# Reshaping a nanobody against a bacterial colicin

The surface this nanobody covers on its target, a bacterial colicin, is mostly helical and is bordered by a strand and loops. It mixes acidic and small polar side chains with exposed hydrophobic ones, and several lysines lie along one edge.

Target sequence: MKSIPHWLRIWIQSALIGEIYPSIRAIAVKFTDSKEFTLRYYLEKEPTDFDRESCSMVMTEILANTSSKEEIKKVKEECFFSDKLLRDIDVLDGLVFARREYEIEK

Starting nanobody: EVQLVESGGGLVQPGRSLTLSCAASGSISDRHVMGWYRQAPGKQRELVAAIIRERIKYADSVKGRFTISRDNAKNSIYLQMNSLRPEDTALYYCAREGYSEYDWFYWGQGTQVTVSS

Computed backbone of the complex, before any changes:
Amino acid sequence: MKSIPHWLRIWIQSALIGEIYPSIRAIAVKFTDSKEFTLRYYLEKEPTDFDRESCSMVMTEILANTSSKEEIKKVKEECFFSDKLLRDIDVLDGLVFARREYEIEK
Amino acid sequence: EVQLVESGGGLVQPGRSLTLSCAASGSISDRHVMGWYRQAPGKQRELVAAIIRERIKYADSVKGRFTISRDNAKNSIYLQMNSLRPEDTALYYCAREGYSEYDWFYWGQGTQVTVSS
């Protein structure tokens, strides 16, 4: 059964408080049985240094909760532009944020 | 490999100030997240401050009292700690995000800060 553990979902949600900005369309996460964690931003425009830095800061806050590699062994940060409908993006193991999109729902 | 060395800890009275320094042996360019963490005995390590480029984040408990800064020429980051309180007593660590997508931190050895009368 592959799902985001309750403790990790709490860490992710806490780290996102105050970190969401308008060009973020969605944030997807993946956590494998081998404890590899992926944080993926879907952006409405081509990623800039600001976007990559923002993703890195959120990852840092998530990892601040761990005291060893027993909880999270490896991490990956991804920032992608996407113009797909949100229903068509790869949500990985699930979304932790989705922007409301009235103009794109078709 | 990055090695990080903290300094500047000590025993101080409440309300006083200290400056912590962290010197790195490898590049700490403004494209890597650098930060200060602290851990009191028997407690979890917590983020104190983090910096990447011009972006800074502080823990709520230190906001307005602590200032993180970076000096790329000296390959160093600093933590200016003002208005120190007994609850700031901890071992303070410098950290930098790793070079690979799967390594996430390099840690220093820590420097002790003790705030007491």

All structures and effects on binding are computed rather than measured, and reflect a prediction model's judgment of the interface. Residues are numbered sequentially along each chain, not by an antibody scheme. Each variant is built on the best design so far, called the template, and changes are always in the binder.

## 1. Y102D

Tyr102, in the binder's CDR3, has no steady contact with the target. Given Y102D, the variant is expected to surpass the starting design in binding, and it becomes the template. Asp102 only grazes target Ser67, Ser68 and Lys69, though its negative charge may suit the nearby lysine.

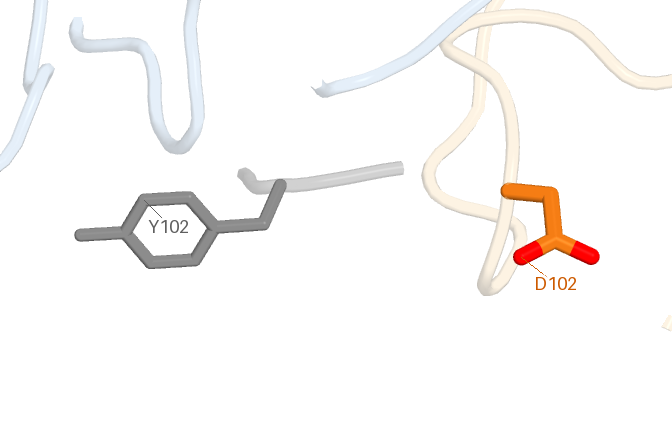
Y102D is shown with the old binder laid onto the new pose, old side chain gray and new orange; target residues, blue in close-ups, are too distant to draw. These views use one predicted model apiece and draw its polar contacts as dashes; the discussion ignores those that don't recur across predictions.

## 2. R53G

Arg53, in CDR2, lies against target Glu53 and forms a salt bridge with it. In the R53G variant, predicted recognition of the target is better, and the change is kept. Gly53 hardly reaches that glutamate, so contacts do not explain the gain. Glycine may let the loop adopt a more comfortable shape.

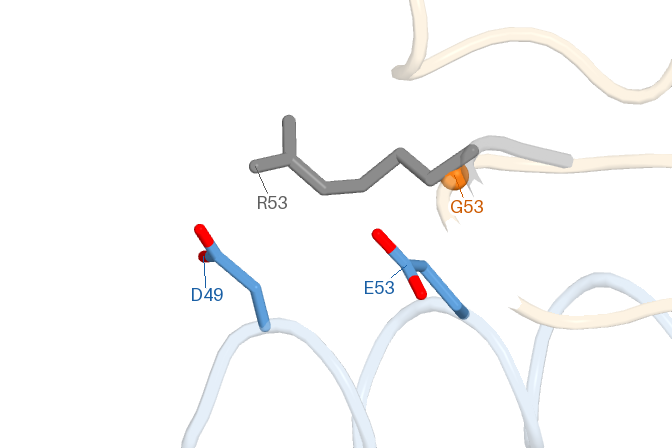
R53G is shown beside target Asp49 and Glu53.

## 3. I52H

The binder's Ile52 also rests against target Glu53. I52H likely makes a far poorer binder than the template, which stays. The variant cannot be placed confidently on the target, perhaps because a flat, polar ring fits badly where a branched hydrocarbon sat.

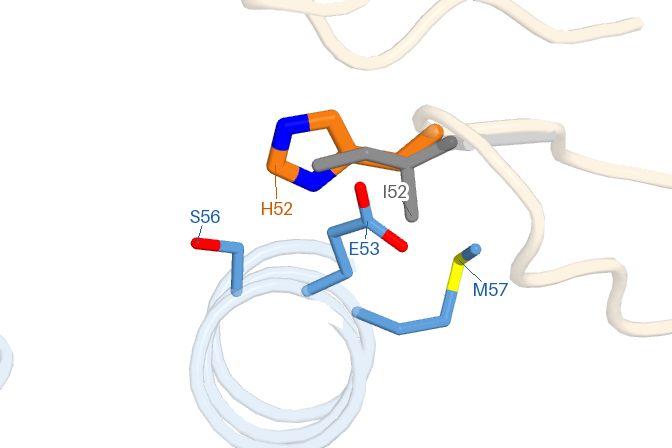
I52H is shown with target Glu53, Ser56 and Met57.

## 4. W104L

Trp104, in CDR3, covers target Leu63, Lys69 and Ile72 through Val75, and hydrogen-bonds to the backbone of Ser68. If W104L were made, binding would probably be improved, so this variant becomes the template.

Leu104 touches just Leu63 and Val75 of that group. Binder Tyr37 gains contact with target Ala64, while binder Ser100 loses a backbone hydrogen bond to target Lys69. The smaller side chain may let the nanobody settle better against the helix.

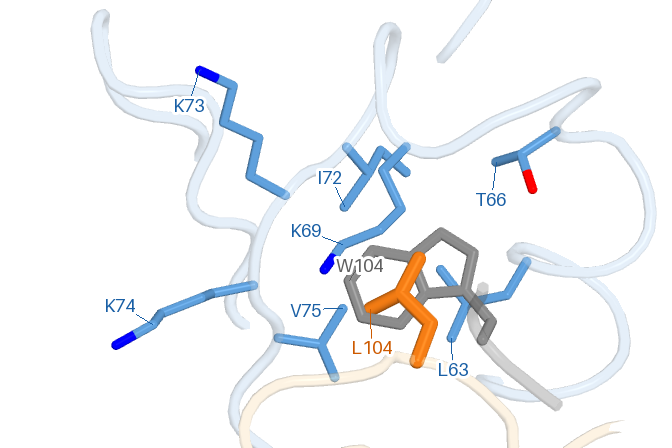
W104L is shown among target Leu63, Lys69, Ile72 and Val75.

## 5. V33S+I52Y+L104W

Binder Val33, in CDR1, touches target Ser56, Met57 and Thr60; Ile52 meets target Glu53; and Leu104 meets target Leu63 and Val75. When you put V33S+I52Y+L104W into the binder, predicted affinity falls sharply, and the template stands. No reliable pose emerges. Restoring tryptophan undoes a favorable change, but its share of the loss is unknown.

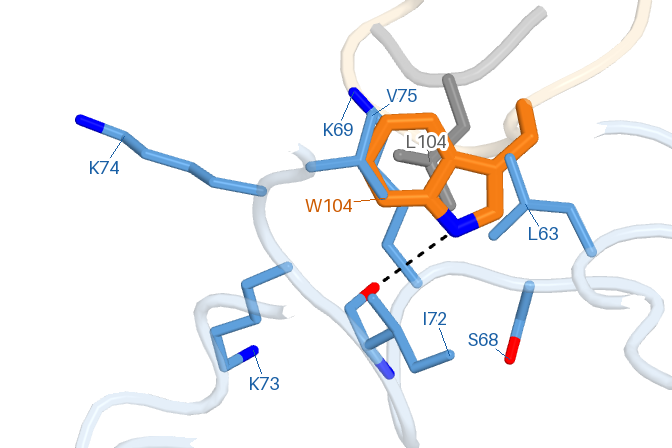
L104W is shown with target Leu63, Ser68, Lys69 and Ile72 through Val75.

## 6. E97D+G98D+Y99F

In CDR3, Glu97 brushes target Thr60, Gly98 has no steady partner, and Tyr99 lies on target Val75 and Glu77. Given E97D+G98D+Y99F, the variant is expected to fall short of the template in binding and is set aside.

Neither aspartate holds a contact, while Phe99 keeps the tyrosine's partners and adds target Met59 and Leu63. Losing glycine's flexibility could outweigh that packing, although no single change is isolated.

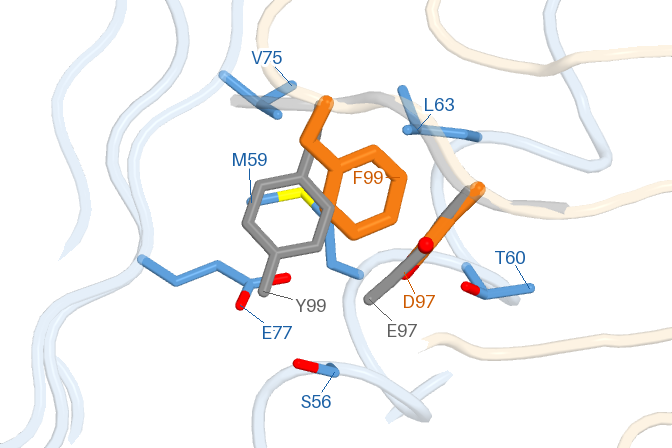
Y99F and E97D are shown near target Met59, Thr60, Leu63, Val75 and Glu77.

## 7. D102E

In the current template, the backbone of binder Asp102 hydrogen-bonds to target Lys69. With D102E, the binder is likely on par with the template, which is retained. Glu102 makes no steady contact, suggesting that this hydrogen bond contributes little.

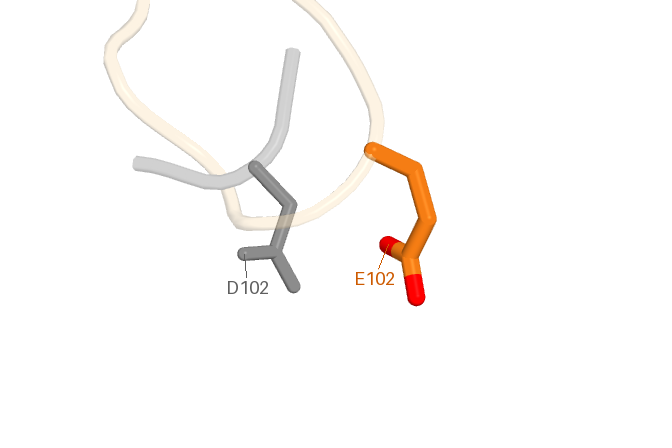
D102E is shown with no target residue near enough to draw.

## 8. R55Y+D103R+F105Y

Binder Arg55 forms a salt bridge with target Glu19 and lies along target Phe50, Glu53 and Ser54, hydrogen-bonding to the serine. Binder Asp103 pairs with target Lys69, and Phe105 sits on target Thr60 and Leu63. If R55Y+D103R+F105Y were made, binding would probably be severely compromised, so none is kept.

The model finds no dependable pose. Lost salt bridges, a positive charge facing lysine, or a hydroxyl in a hydrophobic contact could each contribute.

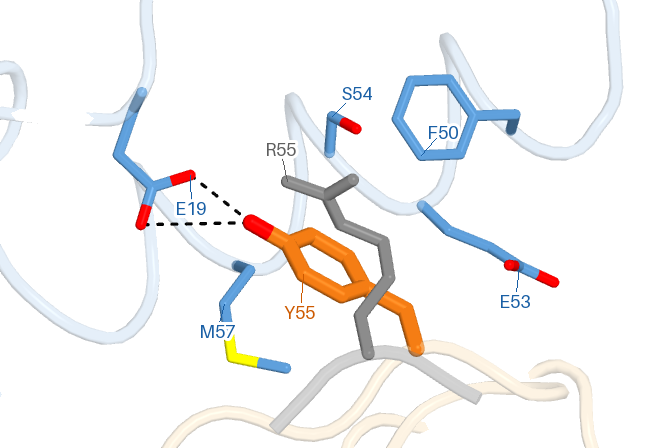
R55Y is shown with target Glu19, Phe50, Glu53, Ser54 and Met57.

## 9. K57V+L104A+F105S

Lys57, in CDR2, forms salt bridges with target Glu19 and Glu61 and leans on target Met57. Binder Leu104 and Phe105 share target Leu63, also touching Val75 and Thr60 respectively. When you put K57V+L104A+F105S into the binder, computed affinity drops steeply, and the template is unchanged. The pose is uncertain, plausibly because charge pairing and hydrophobic bulk disappear together.

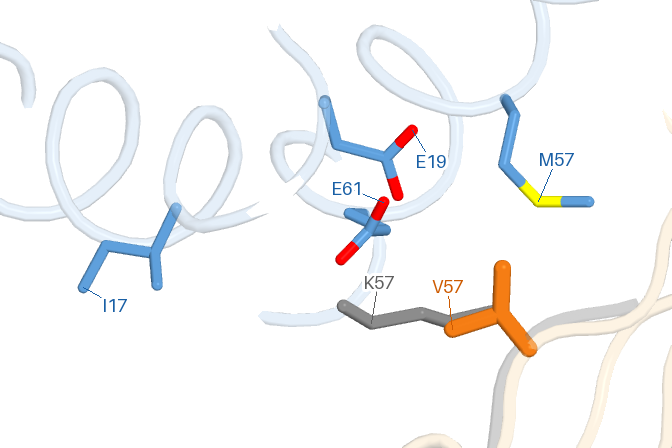
K57V, laid onto the earlier design's pose, is shown with target Ile17, Glu19, Met57 and Glu61.

## 10. F105V

Here binder Phe105, which covers target Thr60 and Leu63, changes alone. In the F105V variant, modelled recognition is far poorer, so phenylalanine stays. No convincing complex forms in the prediction. Valine is hydrophobic too, which suggests that the site needs the ring's reach and broad face.

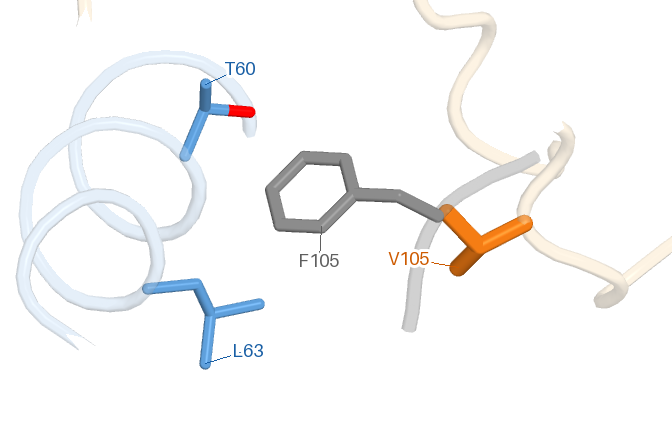
F105V, laid onto the earlier design's pose, is shown with target Thr60 and Leu63.

## 11. R55M

Binder Arg55 pairs with target Glu19, hydrogen-bonds to target Ser54, and runs past target Phe50 and Glu53. R55M likely yields a better binder than the template and is carried forward.

Met55 gives up both polar bonds, keeps the packing and adds target Met57, while binder Tyr37 loses contact with target Ala64. A flexible, nonpolar chain probably suits the patch between the target's phenylalanine and methionine, without the cost of burying a charge.

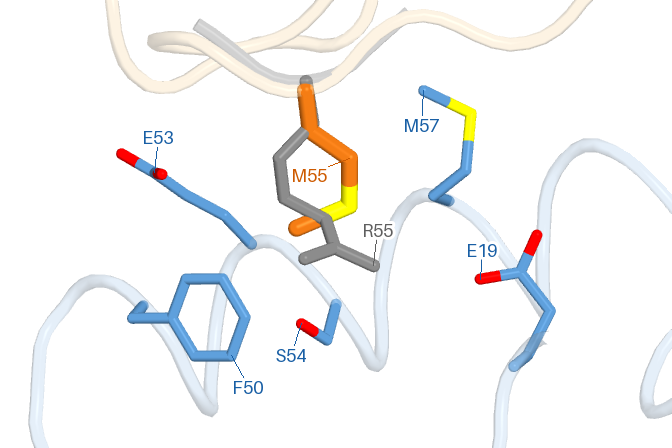
R55M is shown among target Glu19, Phe50, Glu53, Ser54 and Met57.

## 12. Y99F

Binder Tyr99 now contacts target Ser56, Met59, Leu63, Val75 and Glu77, and hydrogen-bonds to the side chain and backbone of Thr60. If Y99F were made, binding would probably be about the same, and the template keeps tyrosine.

Phe99 lacks the hydrogen bonds but nestles against target Met59, Thr60, Leu63, Val75 and Glu77. The ring appears to matter more than the hydroxyl.

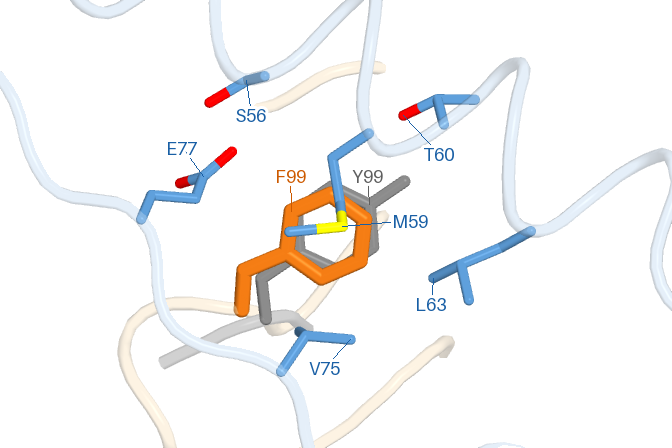
Y99F is shown with target Ser56, Met59, Thr60, Leu63, Val75 and Glu77.

## 13. I51M+D103W+L104W

Binder Ile51 skims target Met57, Asp103 now has no steady partner, and Leu104 touches target Leu63, Lys74 and Val75. When you put I51M+D103W+L104W into the binder, expected affinity falls a long way, and the variant is dropped.

Met51 still only skims the surface. Both tryptophans reach target Leu63, and Trp104 also meets target Lys69, Ile72 and Lys73. Binder Tyr37 regains target Ala64, but Tyr99 loses target Leu63 and its hydrogen bonds to target Thr60. The large rings may crowd the tyrosine out of position.

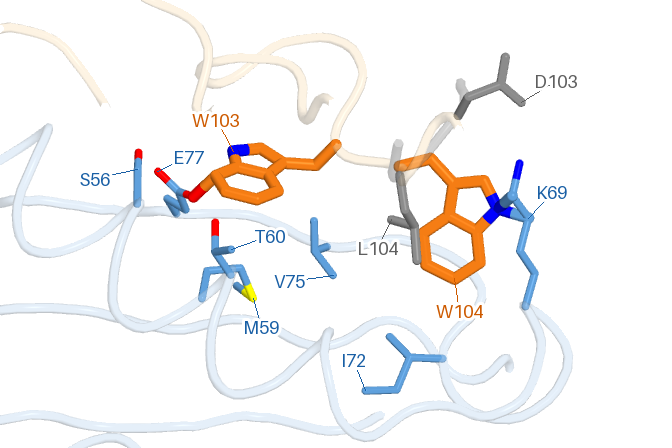
L104W and D103W are shown with target Met59, Thr60, Lys69, Ile72 and Val75.

## 14. G53R

Binder Gly53 makes only glancing contact with target Glu53, and this change restores the original arginine. Given G53R, the variant is expected to fall far short of the template in binding, so glycine remains.

The salt bridge returns, yet binder Tyr99 loses its hydrogen bonds to target Thr60. Since those seemed dispensable in Y99F, their loss may signal a wider change in how the nanobody sits.

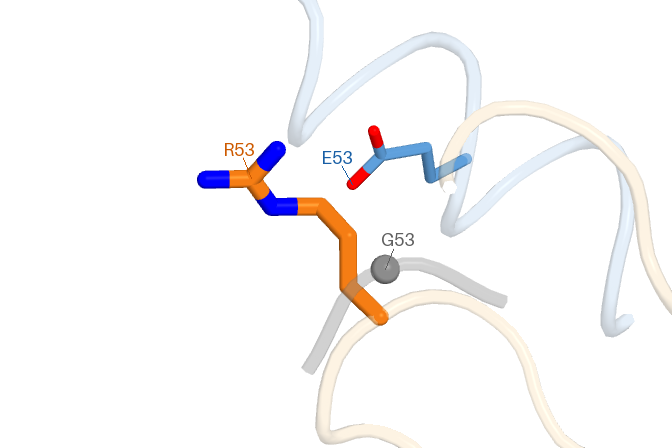
G53R is shown beside target Glu53.

## 15. V33N

Binder Val33 sits against target Ser56, Met57 and Thr60. In the V33N variant, predicted recognition is much poorer, and the template holds. The model cannot settle on a pose. Asparagine is similar in size, but its amide may be buried here without suitable hydrogen-bond partners.

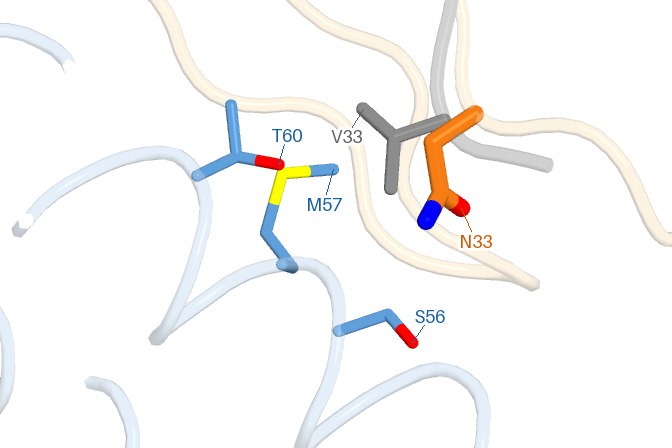
V33N, laid onto the earlier design's pose, is shown with target Ser56, Met57 and Thr60.

## 16. G53Y

Binder Gly53, just within reach of target Glu53, now becomes aromatic. G53Y likely makes a much poorer binder than the template and is not kept.

Tyr53 presses on the glutamate, but the pose shifts. Binder Leu47 loses target Ala64, and Tyr99 loses target Met59 and its hydrogen bond to the backbone of target Thr60. As with arginine, bulk here seems to buy a local contact at the expense of overall fit.

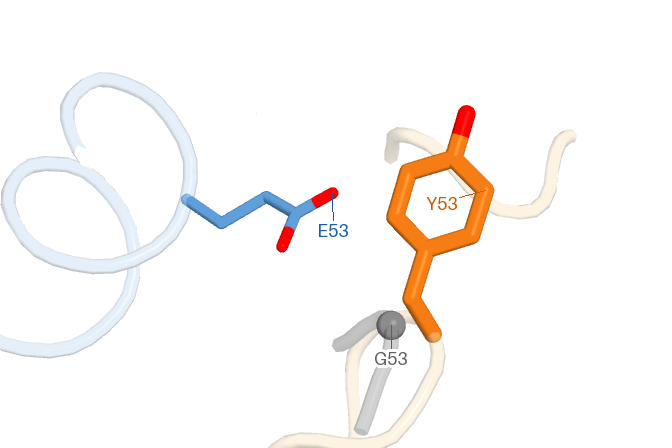
G53Y is shown beside target Glu53.

## 17. E97D+Y99F+D102E

Binder Glu97 and Asp102 have no steady contacts in this template, while Tyr99 spans the target's helix and strand and hydrogen-bonds to target Thr60. If E97D+Y99F+D102E were made, binding would probably be improved, and all three are kept.

Asp97 still has no steady partner, and Phe99 touches target Ser56, Met59, Thr60, Leu63, Val75 and Glu77. Glu102 forms a backbone-to-backbone hydrogen bond with target Val75, and binder Leu104 gains target Ile72. Together the changes may align CDR3 better with the strand. None can take the credit, since Y99F and D102E were each about neutral alone and E97D is never tested singly.

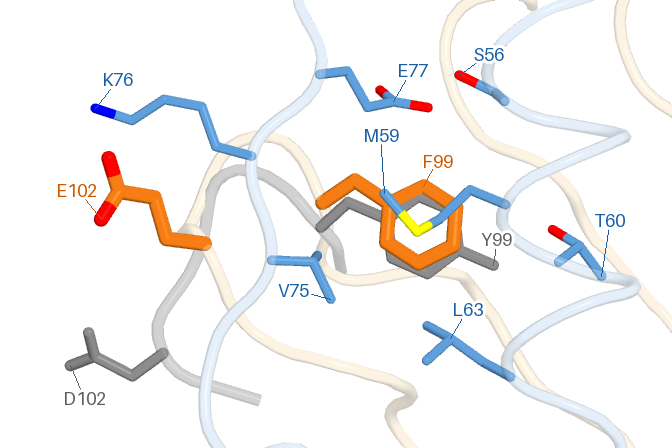
Y99F and D102E are shown with target Met59, Thr60, Leu63 and Val75 through Glu77.

## What this target wants from a binder

Variant 17 is the best design overall, with far better predicted binding than the start, from which it differs by R53G+R55M+E97D+Y99F+Y102E+W104L.

Final sequence: EVQLVESGGGLVQPGRSLTLSCAASGSISDRHVMGWYRQAPGKQRELVAAIIGEMIKYADSVKGRFTISRDNAKNSIYLQMNSLRPEDTALYYCARDGFSEEDLFYWGQGTQVTVSS

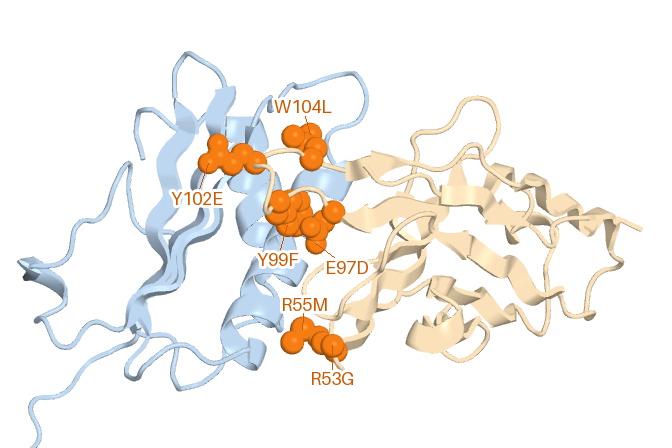
The final complex is shown with the target pale blue, the binder pale orange, and side chains that differ from the start as orange spheres.

The predictions favor well-fitted hydrophobic side chains along the helical face. Around target Leu63, that means aromatic rings at binder positions 99 and 105 and leucine rather than tryptophan at 104. Farther along, binder Val33 meets target Ser56 and Thr60, Ile52 meets target Glu53, and Met55 spans target Phe50 to Met57. Binder Leu47 and Ala50 add contacts with target Ala64 and Met57 respectively.

Polar contacts are more selective. Binder Lys57 retains salt bridges to target Glu19 and Glu61, though it is never changed alone. An acidic residue is favored at binder position 102, and glycine at 53.

The predictions argue against bulk at binder position 53, polar replacements at 33 or 52, and a smaller side chain at 105. They also caution against trusting a salt bridge for its own sake, since the binder's arginines at 53 and 55 both form one and replacing them improves modelled binding.